# Substitutions in a nanobody against an ACB domain-containing protein

Target, an ACB domain-containing protein: MPSAEFEEKAKAVSNLKTRPDDDALLKLYGLYKQATVGDNNTDKPGMFDLKGKYKWQAWKDLEGTSQEDAEQQYIAFATELIEKDN

Starting nanobody, numbered sequentially: QVQLVESGGGLVQAGGSLRLSCAASGFISSITAMAWFRRAPGKEREFVAAIRWRSSITFYTDSVKGRFTISRDHAKNTVSLQMNSLRPEDTAVYYCAAYDFAKGFDSDEQIIYWGQGTRVTVSA

This is the structural model for those sequences.
């Protein structure tokens, strides 16, 4: 159950002046999904969907991380990115 | 606007090795990942391996894990596929693909550029 701080950080990181690199974006995606949904129990993407494979795996790699812990990790990482954008 | 040229294909005996290369040129600043696909005679194209252009995160299809290694050389804008312990079922035309993941990860949009392919034949 995401906190107000989590939602604030998610909004802020989507409006950064400088686009984070793709590895940072994948980390944000994985943590967001783990925090809001929990473990990834979805089917793997199709063979040509390489973007989807990376997204799916970034979330799957967090399997076993509690939603609360993933939320705190998201907040910490998003805060780091926001501070660097200043 | 991205052009891909594969090389290194050929005929090899089972158990042997080949190294494929794919050189990228043109508007390559948009490339975020590179991949290899293959099409065996009478079959549909299938995924083989992929690598992030700016990191070492890789994927492999199960049938090639432990035998094939994908790598990249930023200075030459190339991706390579080292194929060891080759089997007759690895016989295929191998295609290089370059991906532009476009805007963010909250959409499925992606652009794929294809090479013309290089033929690999593995004899029994």
């Amino acid at each position: 159950m995401p906190s107000a701080e989590f939602e604030e950080k998610a909004k802020a990181v989507s409006n950064l002046k400088t686009r984070p690199d793709d590895d940072a974006l994948l980390k944000l995606y994985g943590l967001y999904k783990q925090a809001t949904v929990g473990d990834n129990n979805t089917d793997k993407p199709g063979m040509f969907d390489l973007k989807g494979k990376y997204k799916w795996q970034a979330w799957k790699d967090l399997e076993g991380t509690s939603q609360e812990d993933a939320e705190q990790q998201y907040i910490a990482f998003a805060t780091e990115l926001i501070e660097k954008d200043n | 606007q991205v052009q891909l040229v594969e090389s290194g294909g050929g005929l090899v005996q089972a158990g042997g090795s080949l190294r494929l290369s794919c050189a990228a040129s043109g508007f390559i600043s948009s490339i975020t990942a590179m991949a290899w696909f293959r099409r065996a005679p009478g079959k549909e194209r299938e995924f083989v391996a992929a690598i992030r252009w700016r990191s070492s995160i890789t994927f492999y299809t199960d049938s090639v894990k432990g035998r094939f290694t994908i790598s990249r050389d930023h200075a030459k804008n190339t991706v390579s596929l080292q194929m060891n312990s080759l089997r007759p079922e690895d016989t295929a035309v191998y295609y290089c693909a370059a991906y532009d993941f476009a805007k963010g990860f909250d959409s499925d949009e992606q652009i794929i550029y294809w090479g013309q392919g290089t033929r690999v034949t593995v004899s029994a």

All structures and binding effects here are model predictions, and experiments might show otherwise.

1. T58V/Y99F changed the binder's Thr58, which grazed target Tyr54, and Tyr99 in CDR3, which hydrogen-bonded to the target's Phe48 backbone and packed against its Leu50. The variant was predicted to be detrimental, so the starting design remained the reference. Val58 still grazed the target, while Phe99 kept the packing but lost the hydrogen bond, making the missing hydroxyl the likelier cause.

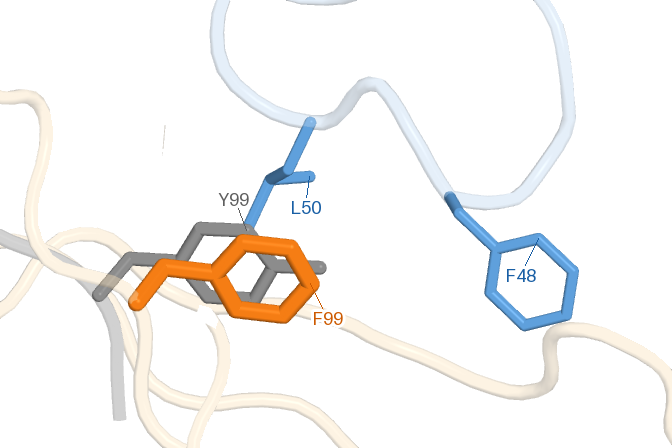
Y99F beside target Phe48 and Leu50, with the old side chain gray, the new one orange and target residues blue. These views use one predicted model apiece and draw its polar contacts as dashes; the text goes by what most predictions agree on, which may be fewer bonds.

2. F105G/Q110E altered two CDR3 residues. Phe105 lay against target Asp22, Leu25, Leu26, Lys51 and Lys55, and Gln110 hydrogen-bonded to the target's Asp49 and its Leu50 and Lys51 backbone. The variant was predicted to bind far more loosely. It could not be placed reliably, but glycine presumably emptied a hydrophobic contact, and glutamate may have repelled target Asp49.

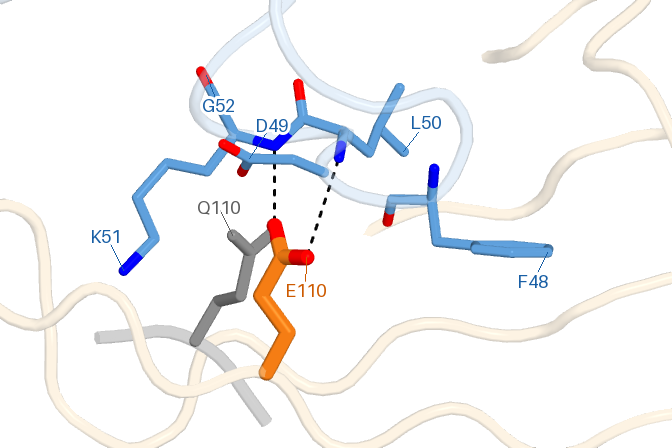
Q110E with the target stretch from Phe48 to Gly52.

3. F59I/D108E replaced Phe59 in CDR2, which rested on target Lys53, Tyr54 and Gln57, and Asp108 in CDR3, salt-bridged to target Lys55. Predicted affinity increased, and this variant became the reference. Ile59 kept target Lys53 and Tyr54, while Glu108 lost the bridge. Binder Glu46, Phe47 and Ile51 gained contacts with target Met47, Leu50 and Tyr54, respectively, as though the smaller residue at 59 let the surfaces settle together.

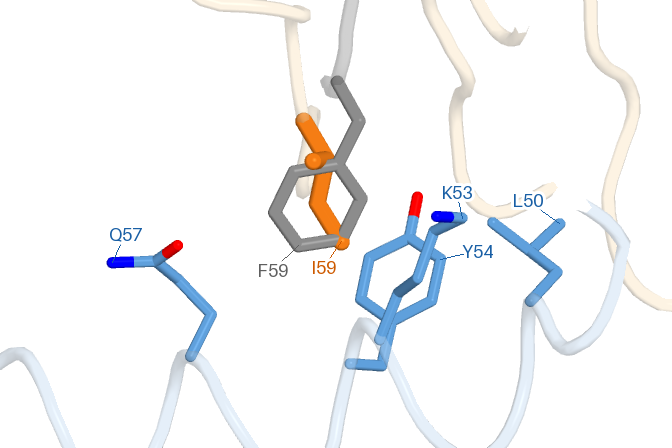
F59I among target Leu50, Lys53, Tyr54 and Gln57.

4. I57M/Q110Y changed Ile57 in CDR2, which touched target Asp23 and Tyr54, and the hydrogen-bonding Gln110. The modeled complex was destabilized. Met57 additionally reached target Leu26, but Tyr110 traded the glutamine's hydrogen bonds for a bond to the target's Phe48 backbone, and binder Ile51 and Phe101 lost target Tyr54. The polar network was probably worth more than the added bulk.

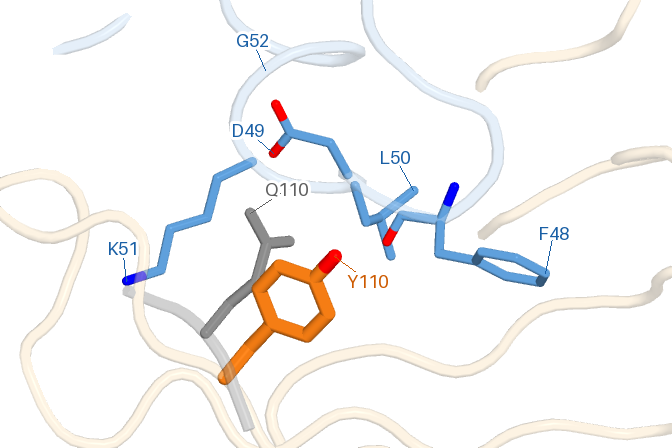
Q110Y beside target Phe48, Asp49, Leu50 and Lys51.

5. I59E/F101R put charges in place of Ile59, on target Lys53 and Tyr54, and CDR3's Phe101, on target Leu50, Lys51 and Tyr54. The computed verdict was strongly detrimental. No trustworthy pose emerged, though both charges would have faced largely nonpolar surfaces, and arginine may also have repelled target Lys51.

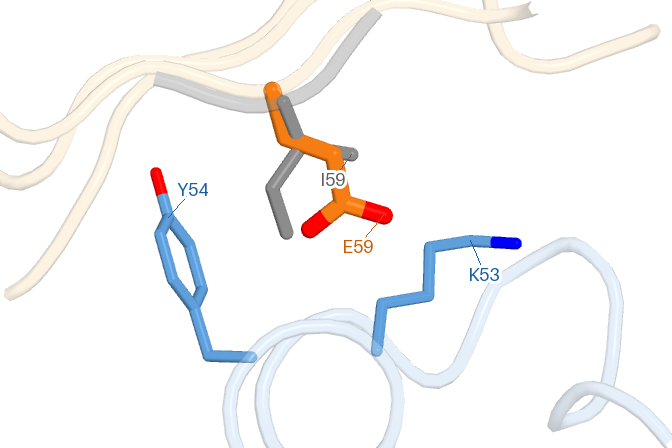
I59E laid onto the reference pose, beside target Lys53 and Tyr54.

6. F101Y/G104L added a hydroxyl to that same Phe101 and a side chain to CDR3's Gly104, which made a backbone hydrogen bond with target Lys51. The binder was expected to hold the target more loosely. Leu104 reached target Asp22, Leu26, Lys51 and Tyr54, but Tyr101 kept only target Lys51, and framework Arg45 and Phe47 lost packing. The extra bulk may have shifted the binder.

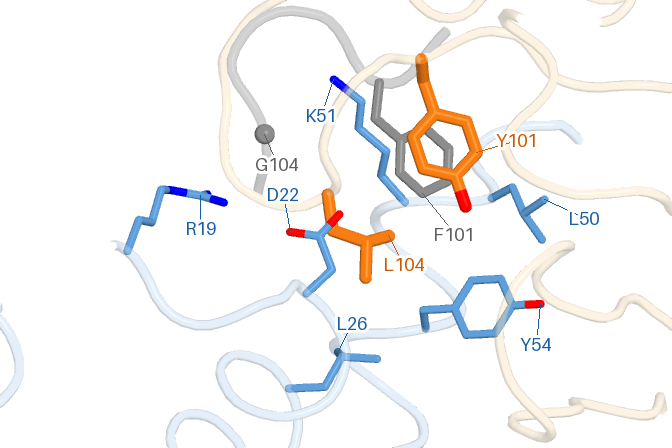
F101Y/G104L with target Asp22, Leu26, Leu50, Lys51 and Tyr54.

7. I59V/G104L paired the same glycine substitution with a shortening of Ile59, which sat on target Lys53 and Tyr54. Computed affinity decreased relative to the reference. Val59 exchanged target Lys53 for Gln57, and Leu104 packed as before. Although unchanged, binder Phe101 lost target Leu50 and Tyr54, suggesting that leucine displaced the ring at 101 in both variants.

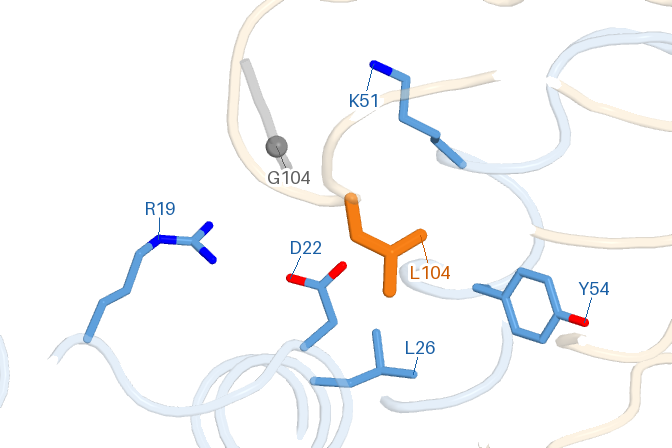
G104L among target Arg19, Asp22, Leu26, Lys51 and Tyr54.

8. F105L/E109Q changed Phe105, then against target Asp22, Leu26, Lys51 and Lys55, and CDR3's Glu109, which made a backbone hydrogen bond with target Lys51. The modeled complex was essentially as stable, and the reference stayed. Leu105 covered target Leu25, Leu26 and Lys51, and Gln109 kept the backbone bond, so neither ring nor charge seemed essential.

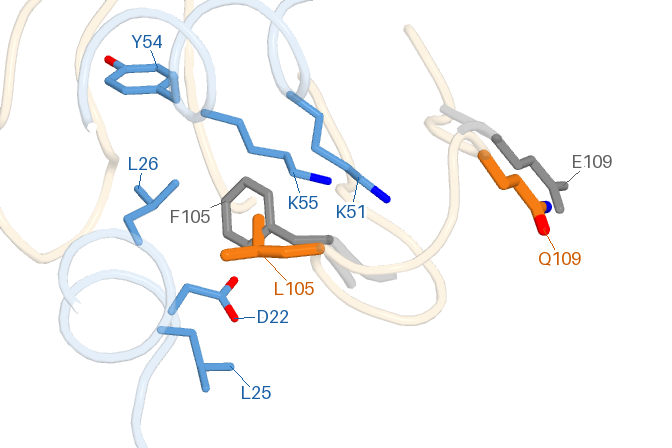
F105L/E109Q with target Leu25, Leu26, Lys51 and Lys55.

9. I59F alone restored phenylalanine where Ile59 met target Lys53 and Tyr54. The substitution was predicted to be detrimental. The ring regained target Gln57, but the contacts that binder Glu46, Phe47 and Ile51 had acquired in variant 3 disappeared. This isolated the preference for isoleucine, which probably allowed a closer fit nearby.

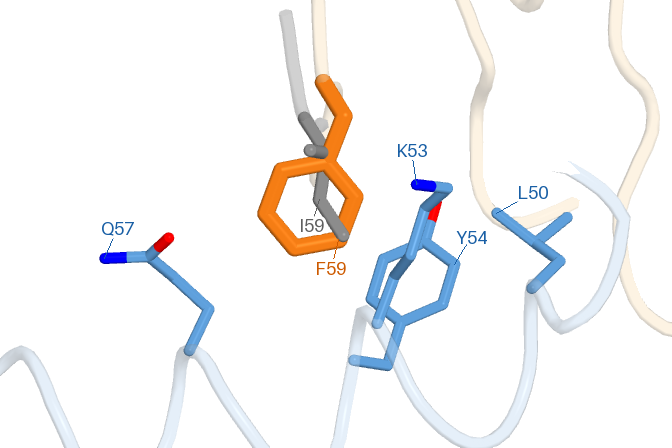
I59F beside target Leu50, Lys53, Tyr54 and Gln57.

10. I59F/F105L combined that reversal with replacement of the Phe105 ring lying between target Leu26 and Lys51. Binding was predicted to loosen. Leu105 added target Leu25, but the neighboring contacts vanished just as in variant 9, again pointing to Phe59.

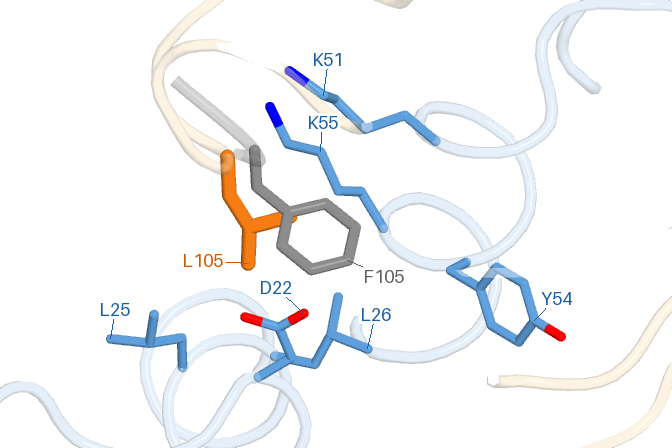
F105L among target Asp22, Leu25, Leu26, Lys51 and Lys55.

11. R52L replaced Arg52 in CDR2, which formed a salt bridge with target Asp22 and leaned on target Tyr54. Predicted affinity rose, and the substitution joined F59I/D108E in the reference. Leu52 gave up the bridge but kept the packing and backbone hydrogen bond with target Tyr54. Perhaps the bridge had not repaid the cost of partly desolvating arginine.

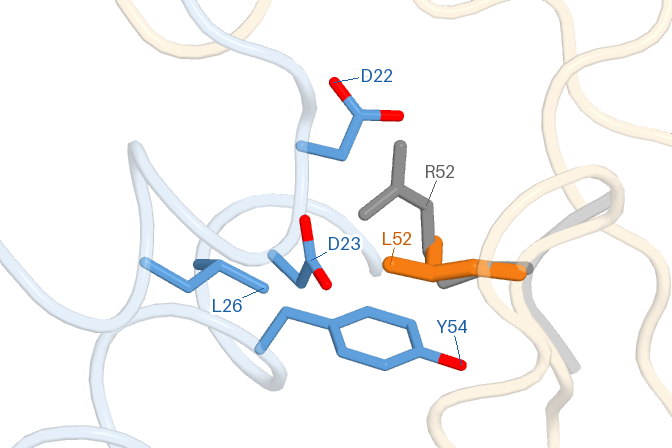
R52L with target Asp22, Asp23, Leu26 and Tyr54.

12. F101D/K103Y changed Phe101, now on target Leu50 and Lys51, and its CDR3 neighbor Lys103, which only brushed target Lys51. The modeled complex was greatly destabilized. Asp101 formed a salt bridge with target Lys51 but left target Leu50, and Tyr103 found no lasting partner. A charge pair apparently could not replace the hydrophobic cover.

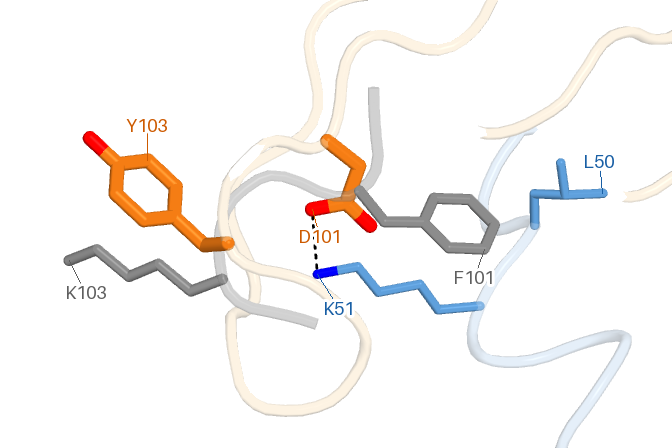
F101D/K103Y beside target Leu50 and Lys51.

13. I57V/S107M trimmed Ile57, on target Asp23 and Tyr54, and enlarged CDR3's Ser107, which made a backbone hydrogen bond with target Lys51. The computed effect was inconsequential, and neither substitution was kept. Val57 lost target Asp23 but held target Tyr54, and Met107 retained the backbone bond, which likely explained the tolerance.

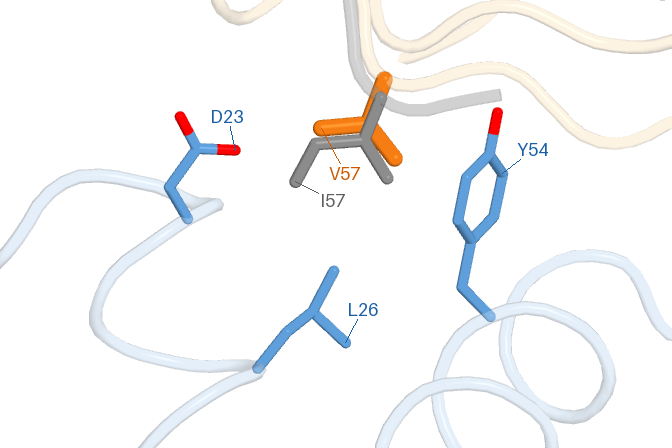
I57V near target Asp23, Leu26 and Tyr54.

14. G104A/E108I changed two binder residues near target Lys51, Gly104 with its backbone bond and Glu108 with only a glancing contact. The variant was predicted to bind about as before, leaving the reference unchanged. Ala104 kept the bond, Ile108 made no persistent contact, and binder Phe105 rearranged its contacts. A methyl group seemed tolerable at 104, and position 108 appeared peripheral.

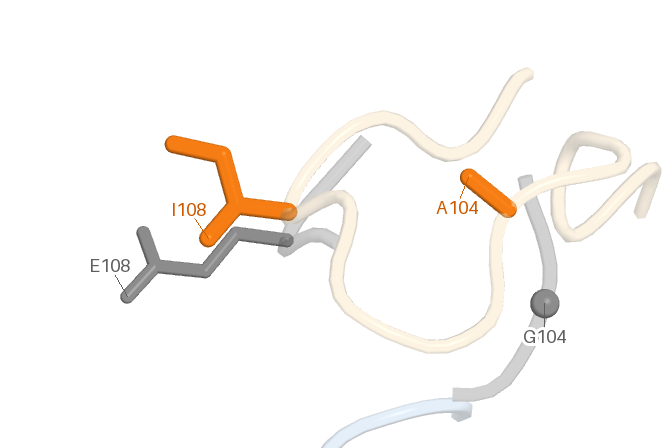
G104A/E108I, with the old binder laid onto the new pose and no target residue close enough to draw.

15. A33S/F105L changed Ala33 in CDR1, which scarcely reached target Leu50, and Phe105, on target Asp22, Leu25, Leu26, Lys51 and Lys55. Predicted affinity increased, making this the reference. Ser33 hydrogen-bonded to target Tyr54, binder Phe101 regained that ring, and Leu105 held target Leu25, Leu26 and Lys51. Since F105L had brought no evident gain in earlier pairings, serine was the likelier contributor, though it was never tested alone.

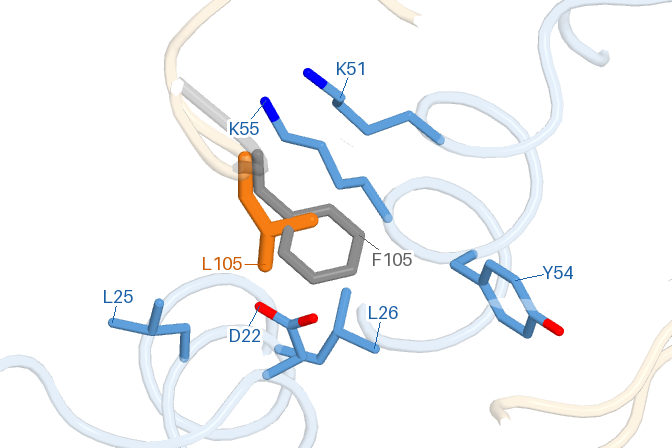
F105L with target Leu25, Leu26, Lys51, Tyr54 and Lys55.

16. I59F/F101P replaced Ile59, now on target Lys53, Tyr54 and Gln57, and Phe101, on target Leu50, Lys51 and Tyr54. In the model, the complex was severely destabilized. Phe59 kept the same partners, but Pro101 made no stable contact, and framework Arg45 and Glu46 lost target Phe48 and Met47. Losing the ring at 101, perhaps with a distorted loop, probably compounded the cost of Phe59.

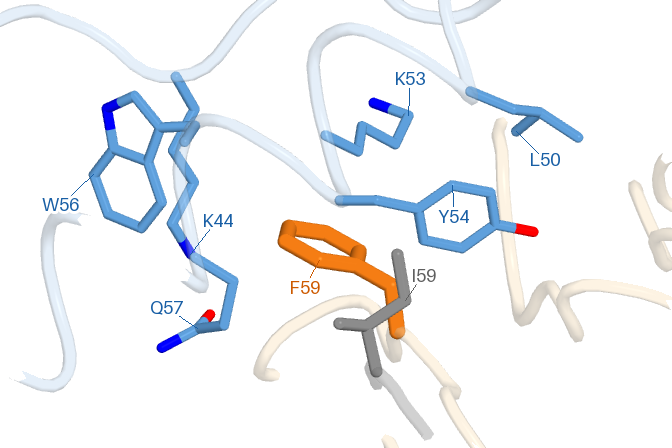
I59F among target Leu50, Lys53, Tyr54 and Gln57.

The best design was variant 15, carrying A33S/R52L/F59I/F105L/D108E. It was predicted to bind far better than the starting nanobody, with a confidently modeled interface.

Its sequence: QVQLVESGGGLVQAGGSLRLSCAASGFISSITSMAWFRRAPGKEREFVAAILWRSSITIYTDSVKGRFTISRDHAKNTVSLQMNSLRPEDTAVYYCAAYDFAKGLDSEEQIIYWGQGTRVTVSA

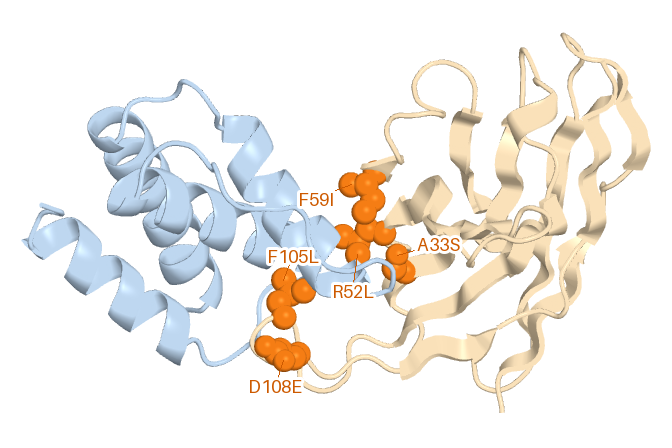
The final complex, with the target pale blue, the binder pale orange and side chains that differ from the start as orange spheres.

The predictions favored a binder that surrounded target Tyr54 with compact aliphatic side chains at 52, 57 and 59, probably helped by a small hydrogen-bonding residue at 33. In CDR3 they favored phenylalanine at 101 over target Leu50 and Lys51, leucine or phenylalanine at 105 against target Leu25 and Leu26, and Tyr99 and Gln110 hydrogen-bonding along the target from Phe48 to Lys51. Framework Phe37, Arg45 and Trp114 cradled target Phe48 but were never varied, while binder positions 107 to 109 tolerated the substitutions tried.

The predictions disfavored phenylalanine at 59, and variants carrying a charge at 59 or 101, proline at 101, leucine at 104, glycine at 105 or a replacement for Tyr99 or Gln110, although these latter lessons all came from paired substitutions. Salt bridges and extra local contacts were poor guides to predicted affinity, which seemed to depend more on each side chain letting its neighbors stay seated.